This site on a terminase from Comamonadaceae poses a problem of mixed chemistry. It is mostly helical, with leucine, methionine, alanine and glycine lying among acidic and other polar side chains. A binder has to cover the greasy patches without burying polar groups that have no partner. The effects on binding described here may be plausible, but both they and the structures were computed, not measured.

Target sequence: MMNSPFMQHMARVSAEREAITSGGGPMSGSAYEMVLAQLYEHTQTLKAIQSVERKVEVKRGMLADYSAYLEGVLAADTGAADQVVTTLMVWHIDAASYDTALQLADYIVRHKLSLPDRFERNVATLLVEEFGEAALKGRMEPGEAGLILAKVAEMTDPLDAHDQARAKLYKAMGYALADRLQDAESDYKTLSLEQAQGAHALLTRALELHAQIGVKKDLERLERRVKELTPPDPST

Starting nanobody: QVQLQESGGGLVQAGGSLRLSCVASGRTFSLNIMVWFRQAPGKERKFVAAIIVSVTNYAESVKGRFTISRDNAKNTVHLQMNSLKPEDTAVYYCHSVTFSGSLQYWGKGTQVTVSS

The two are predicted to dock like this:
């Protein structure tokens, strides 16, 4: 059940004002404390759910309760340390709400916010791994995966992330470019030179970062495709 | 929607260096695959280098001598060409492809001539 438009407006304005007042320090204020208490209650609800599929469904239903707060914090753009913003970024990824997840990720990265200790990963490692895995598991629309993954790569490129996690992102990007996410049985014979060269570069980088990433056959097929598209001089 | 403009070509002696630039107009540049191609007189257009975000790929004939890089703040891709050989003489084209491959853009080209 959604709050009234007036109540949503007031929640957004209060969050914005508290973010401005907090500046670059820890987030504080009564609107923040109310949302943080709600986050605690929702986290307890999710802990009681055993089924991963059910947990995702319930989590998806919870996201709207944070929209006004998140809009206010993003509008202020002050980078106050904020456990709600960082937790909700992760929940939006889990719920396949990638547009909002990317907006929150941009804010978190630009302001160098840290994840709560319970996530046990830095922001860059979490982003490259969770988005990469989501694409590889077929949770992204294949026609949109390339753009989503490219945004994550650009955002995280200057950041330090675990090699194995970043390898997942590069594998996912290579598969998106090579139309492999759309066709798991692809033999790469329809790829353009740009697609084949780009996918080969991405999968090579993934293999360099993680030898067990599982792309060696893909690389062999891509190399064959590149050779088909790059004929030798006819006079030899 | 995207327009590409190359610059930095010219005449250089073998062993010399040139730096090509490709400036893109339009706002989706940073997420596109950026590619340099070259075309020698009477030959087919050939791949030189590509950059996807920060991941690069090179033709074997230029590895170790050429470096592709991207400056997203300026919507510019560069090709640093060192140890130039007469065989590198060509018109160099900047090429931009969306990640889906459905939209492709070409620059007008810039001439590079390497004298013996």
């Amino acid at each position: 059940m959604m709050n009234s438009p007036f109540m949503q407006h007031m929640a957004r304005v209060s969050a914005e004002r508290e973010a401005i007042t907090s500046g670059g320090g820890p987030m504080s204020g009564s609107a923040y404390e109310m949302v943080l208490a709600q986050l605690y209650e929702h986290t307890q609800t999710l802990k009681a759910i055993q089924s991963v599929e059910r947990k995702v469904e319930v989590k998806r239903g919870m996201l709207a309760d944070y929209s006004a707060y998140l809009e206010g914090v993003l509008a202020a753009d002050t980078g106050a340390a904020d456990q709600v913003v960082t937790t909700l970024m992760v929940w939006h990824i889990d719920a396949a709400s990638y547009d909002t997840a990317l907006q929150l990720a941009d804010y978190i990265v630009r302001h160098k916010l840290s994840l709560p200790d319970r996530f046990e990963r830095n922001v860059a490692t979490l982003l490259v791994e969770e988005f990469g895995e989501a694409a590889l598991k077929g949770r992204m629309e294949p026609g949109e995966a390339g753009l989503i993954l490219a945004k994550v790569a650009e955002m995280t490129d200057p950041l330090d992330a675990h090699d194995q996690a970043r390898a997942k992102l590069y594998k996912a990007m290579g598969y998106a470019l090579a139309d492999r996410l759309q066709d798991a049985e692809s033999d790469y014979k329809t790829l353009s030179l740009e697609q084949a060269q780009g996918a080969h570069a991405l999968l090579t980088r993934a293999l360099e970062l993680h030898a067990q990433i599982g792309v060696k056959k893909d690389l062999e097929r891509l190399e064959r495709r590149v050779k088909e598209l790059t004929p030798p001089d006819p006079s030899t | 929607q995207v327009q590409l403009q190359e610059s930095g070509g010219g005449l250089v002696q073998a062993g010399g260096s040139l730096r090509l630039s490709c400036v893109a107009s339009g706002r989706t540049f940073s997420l596109n695959i950026m590619v340099w191609f070259r075309q020698a007189p009477g030959k087919e257009r050939k791949f030189v280098a590509a950059i996807i975000v920060s991941v690069t790929n090179y033709a074997e004939s230029v590895k170790g001598r050429f470096t592709i890089s991207r400056d997203n703040a300026k919507n510019t891709v560069h090709l640093q060409m060192n140890s130039l050989k007469p065989e590198d003489t060509a018109v160099y084209y900047c090429h931009s492809v969306t990640f889906s491959g459905s939209l492709q853009y070409w620059g007008k080209g810039t001439q590079v001539t390497v004298s013996s």

Residues are numbered sequentially along each chain, with no antibody numbering scheme.

## Mutant 1: S54Y

The S54Y mutation replaced a CDR2 serine that hydrogen-bonded to target Asp157. Predicted binding was much weaker than for the starting design, which remained the running best. The tyrosine lay against Asp157 without the hydrogen bond, and binder Val53 shifted from target Asp157 toward Ala150. The longer side chain probably carried its hydroxyl past the carboxylate.

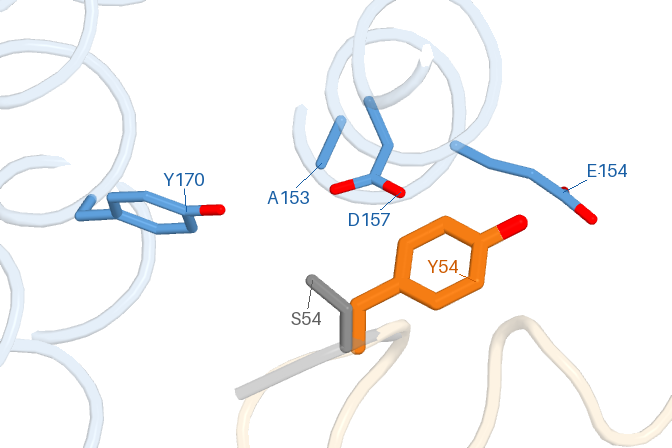
S54Y beside target Glu154, Asp157 and Tyr170, with the old side chain gray, the new one orange and target residues blue. Here and below, any dashes link polar atoms that lie close in one sampled model; the text goes by what most predictions agree on, which may be fewer bonds.

## Mutant 2: F99M

In CDR3, F99M changed a phenylalanine that touched target Gly146, Met173, Leu177 and Leu202. Predicted binding became stronger, making this the running best. The methionine kept only the Gly146 contact in this model, so the contacts do not explain the gain. A flexible chain may fit this nonpolar patch more easily than a rigid ring.

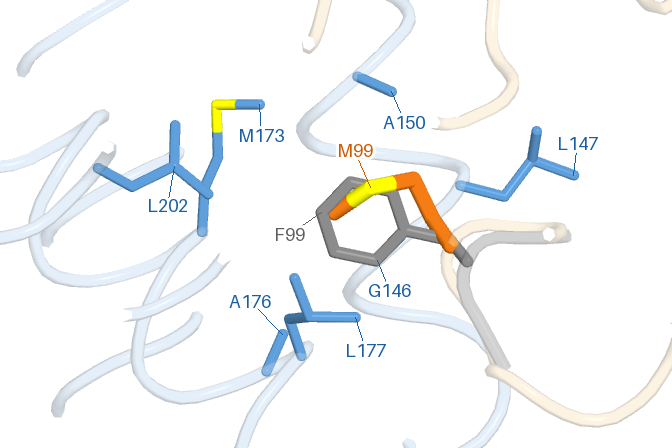
F99M with target Gly146, Met173, Leu177 and Leu202.

## Mutant 3: M99L

M99L swapped that methionine, resting against target Gly146, for leucine. The result was far weaker predicted binding, and Met99 stayed. Leucine reached target Met173 and Leu177 as well as Gly146, so touching more residues did not mean a better fit. Like phenylalanine, it branches at the gamma carbon, which may be awkward here.

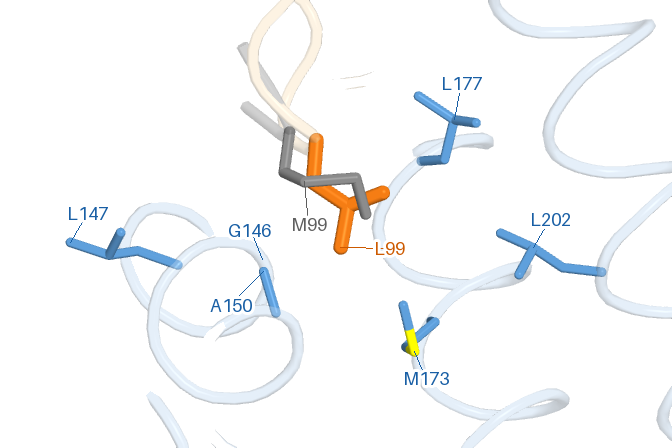
M99L with target Gly146, Met173 and Leu177.

## Mutant 4: I52R

Binder Ile52, in CDR2, sat against target Gly198 and Leu202 before the I52R mutation. Predicted binding was much weaker, and the mutation was dropped. No reliable pose emerged, but a long, charged side chain would plausibly be hard to bury on this nonpolar surface.

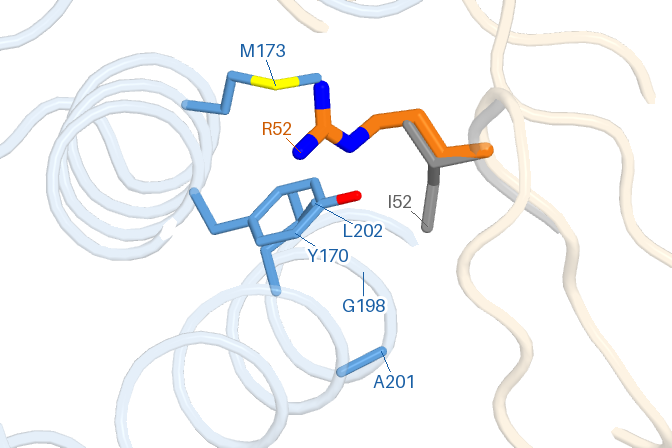
I52R laid onto the earlier design's pose, near target Gly198 and Leu202.

## Mutant 5: V53R

V53R put arginine in place of a valine touching target Ala153 and Asp157. This mutant was predicted to bind far more weakly and was not kept. Its placement was too uncertain to read contacts from. Nearby acids might seem to invite arginine, but there was probably too little room against the helix.

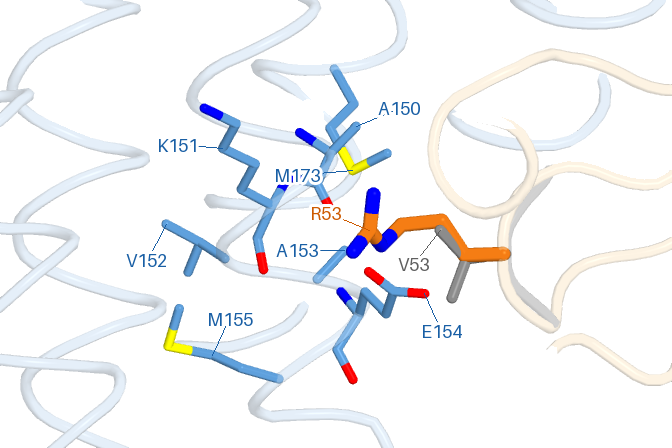
V53R laid onto the earlier design's pose, near target Ala150, Ala153 and Glu154.

## Mutant 6: I33F and N57Q

I33F changed a CDR1 residue touching target Leu177. N57Q lengthened a CDR2 asparagine that touched target Ala201 and hydrogen-bonded to both the backbone and side chain of Gln197. Together they weakened predicted binding, and neither was retained.

Phe33 met target Glu194 and Gly198, while binder Ile52 lost Gly198. Gln57 kept the Ala201 contact but traded the Gln197 bonds for one to target His200. That trade may have been costly, though the two mutations cannot be separated.

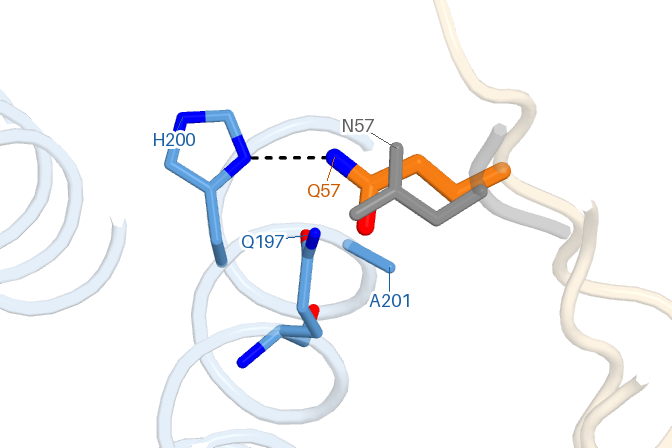
N57Q with target Gln197, His200 and Ala201.

## Mutant 7: V55S

V55S altered a CDR2 valine nestled among target Tyr170, Ala201, Leu202 and Arg205. Much weaker predicted binding left the running best unchanged. The complex could not be modelled with confidence. Serine, being smaller and polar, presumably left this largely hydrophobic niche underfilled.

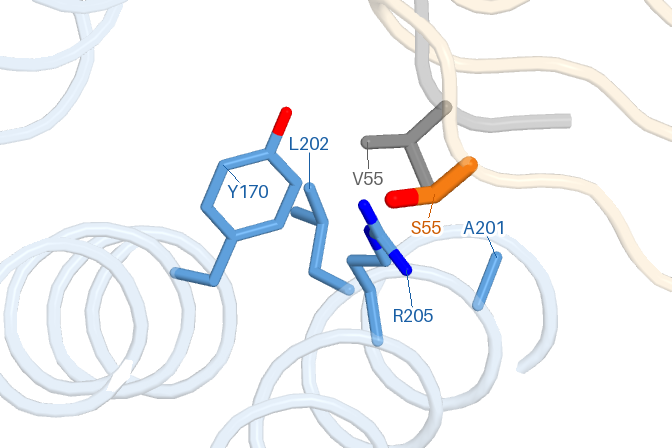
V55S with target Tyr170, Ala201, Leu202 and Arg205.

## Mutant 8: V53H and T56V

V53H replaced the valine beside target Ala153 and Asp157, and T56V replaced a threonine that only grazed target Ala201. The pair was predicted to bind much more weakly and was discarded. There was no dependable pose. Crowding by histidine would fit the arginine result, but Val56 may also have contributed.

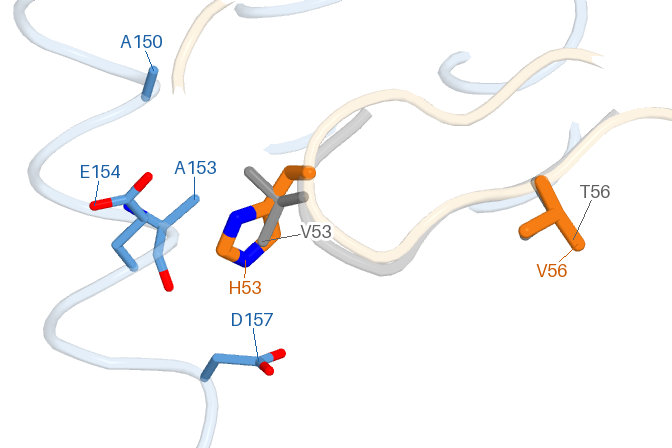
V53H and T56V, with target Ala150, Ala153, Glu154 and Asp157.

## Mutant 9: I52S and M99E

I52S removed the isoleucine contacting target Gly198 and Leu202, while M99E replaced the methionine at target Gly146. Predicted binding fell far below that of the running best, so both were dropped. The binder had no well-defined placement. Each mutation put a polar group against nonpolar surface, and either could have been responsible.

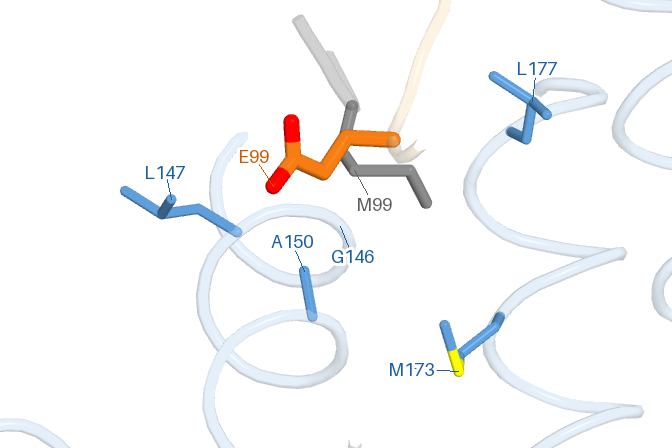
M99E with target Gly146, Leu147, Met173 and Leu177.

## Mutant 10: T28S and V97L

T28S changed a CDR1 residue with no consistent target contact, and V97L enlarged a CDR3 valine touching target Glu194. With stronger predicted binding, this mutant became the running best, carrying both mutations forward. Ser28 still made no consistent contact, whereas Leu97 reached target Gln195 as well as Glu194. The extra reach is a plausible explanation, but neither mutation was tested alone.

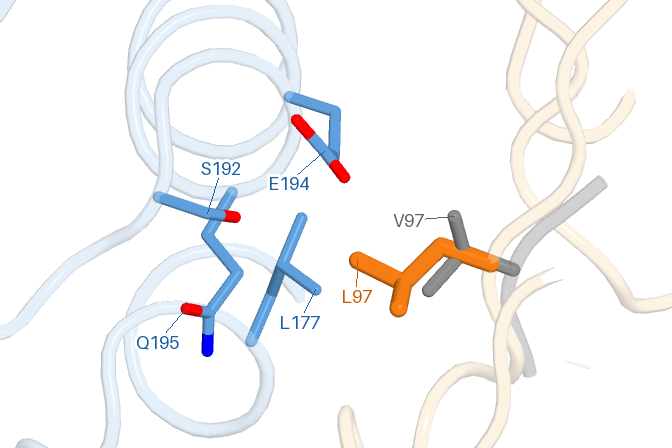
V97L with target Leu177, Glu194 and Gln195.

## Mutant 11: N57F

N57F exchanged the asparagine that bonded to target Gln197 and touched Ala201 for phenylalanine. Predicted binding weakened sharply, and Asn57 stayed. The ring lay against target Gln197, Gly198 and Ala201, and binder Phe37 gained contact with target Glu194. The added packing apparently could not repay the lost hydrogen bonds.

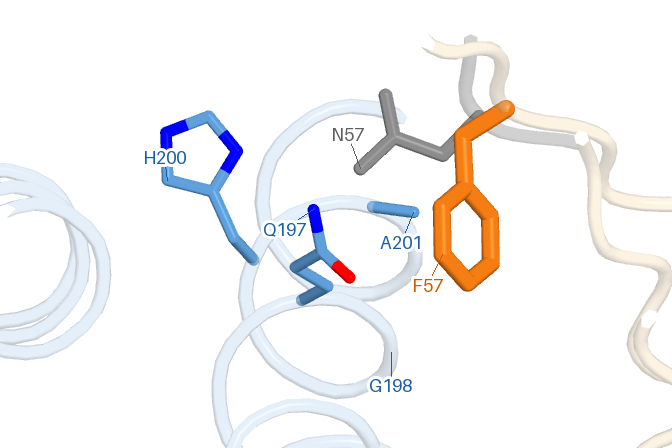
N57F with target Gln197, Gly198 and Ala201.

## Mutant 12: V53L

V53L added a single carbon to the valine next to target Ala153 and Asp157. Binding was predicted to be much weaker, so the valine was kept. Leucine touched target Ala153 and Glu154 but lost Asp157. Because a nonpolar replacement also fared badly, size or shape probably mattered more here than polarity.

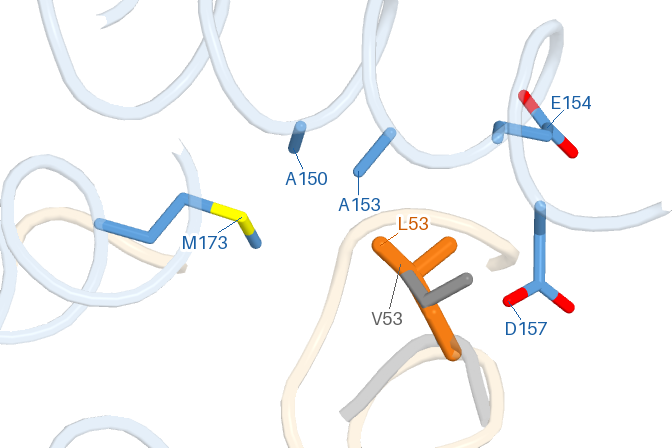
V53L with target Ala153, Glu154 and Asp157.

## Mutant 13: I33L

I33L replaced the isoleucine touching target Leu177 with its isomer. Stronger predicted binding made this the running best. Leu33 contacted target Glu194 and Gly198 instead. Binder Val53 gained target Glu154, while binder Ile52 lost Gly198 and Leu97 lost Glu194.

Moving the branch point probably let the binder settle more comfortably against the helix. Phe33 had reached the same target residues in mutant 6, where its bulk or the accompanying N57Q may have masked any benefit.

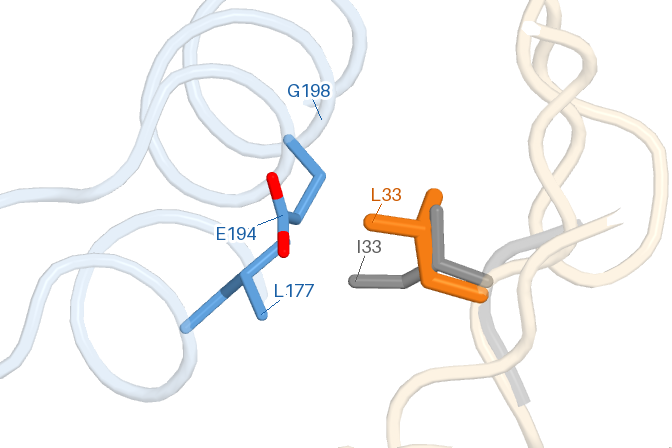
I33L with target Leu177, Glu194 and Gly198.

## Mutant 14: T56I and N57H

T56I changed the threonine skimming target Ala201, and N57H changed the asparagine bonded to target Gln197 and touching Ala201. Predicted binding was about the same, and the running best stood. Ile56 remained peripheral. His57 touched both target residues and kept the bond to the Gln197 side chain, though not to its backbone. That remaining bond may explain the tolerance, unless Ile56 offset a loss.

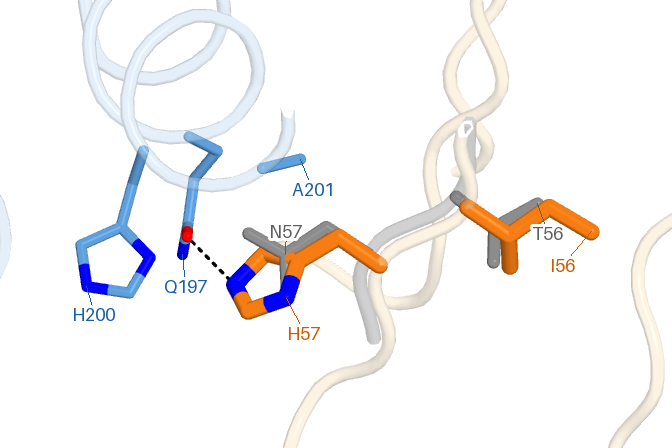
N57H and T56I, with target Gln197, His200 and Ala201.

## Mutant 15: N57Y

N57Y placed tyrosine where asparagine bonded to target Gln197 and lay against Ala201. Predicted binding was far weaker, and the mutation was not kept. Tyr57 touched only Ala201, while binder Phe47 lost target Leu193 and binder Val53 lost target Glu154. As with glutamine, a polar group apparently did not suffice when it missed Gln197.

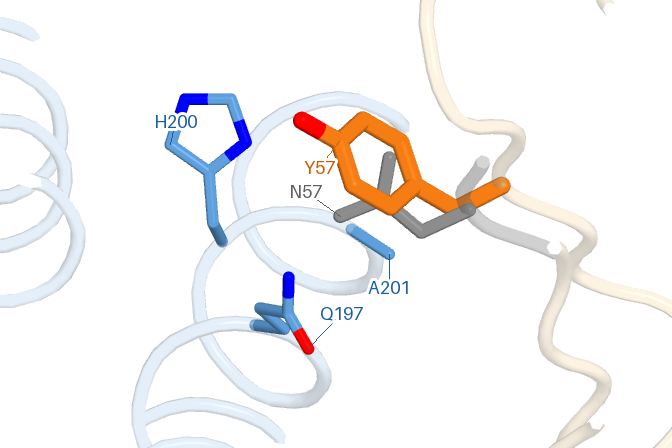
N57Y with target Gln197, His200 and Ala201.

## What this target wants

The best design overall was mutant 13, carrying T28S, I33L, V97L and F99M. Its predicted binding was much stronger than at the start, and its interface was modelled with confidence.

Final sequence: QVQLQESGGGLVQAGGSLRLSCVASGRSFSLNLMVWFRQAPGKERKFVAAIIVSVTNYAESVKGRFTISRDNAKNTVHLQMNSLKPEDTAVYYCHSLTMSGSLQYWGKGTQVTVSS

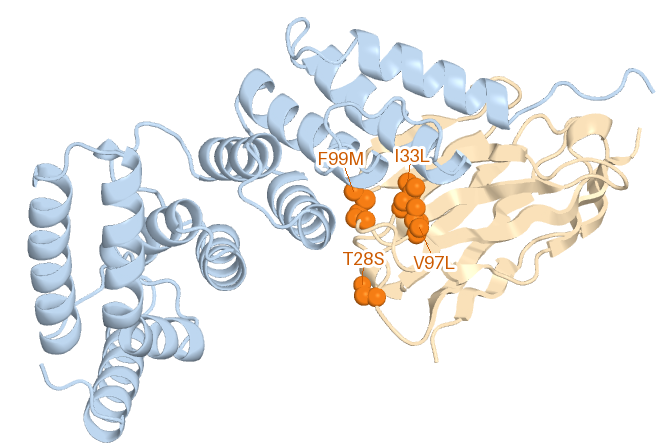
The final complex, with the target pale blue, the binder pale orange and side chains that differ from the start as orange spheres.

In the final model, binder Leu31 covered target Leu147, Ala150, Lys151 and Glu154, and binder Phe37 and Phe47 met target Leu193. Binder His95 and Asn72 hydrogen-bonded to target Glu194 and Glu154 respectively, while binder Lys43 and Lys46 formed salt bridges with target Asp233. None of these positions was mutated, so their importance is untested.

The predictions favor a compact, nonpolar CDR2, with Ile52 against target Leu202, Val53 against target Ala153, and Val55 between target Tyr170 and Arg205. Short polar side chains complete it, with Ser54 bonding to target Asp157 and Asn57 to target Gln197, where histidine may also serve. They also favor binder Leu33 against target Glu194 and Gly198, and a flexible Met99, which in the final model reached target Gly146, Met173 and Leu177. Binder Leu97 is less certain, since it arrived with Ser28 and had no clear final contact.

The changes to avoid, by these predictions, are polar or charged residues at the nonpolar positions, anything larger than valine at binder position 53, leucine at 99, and large aromatic rings that displace the hydrogen bonds at 54 and 57.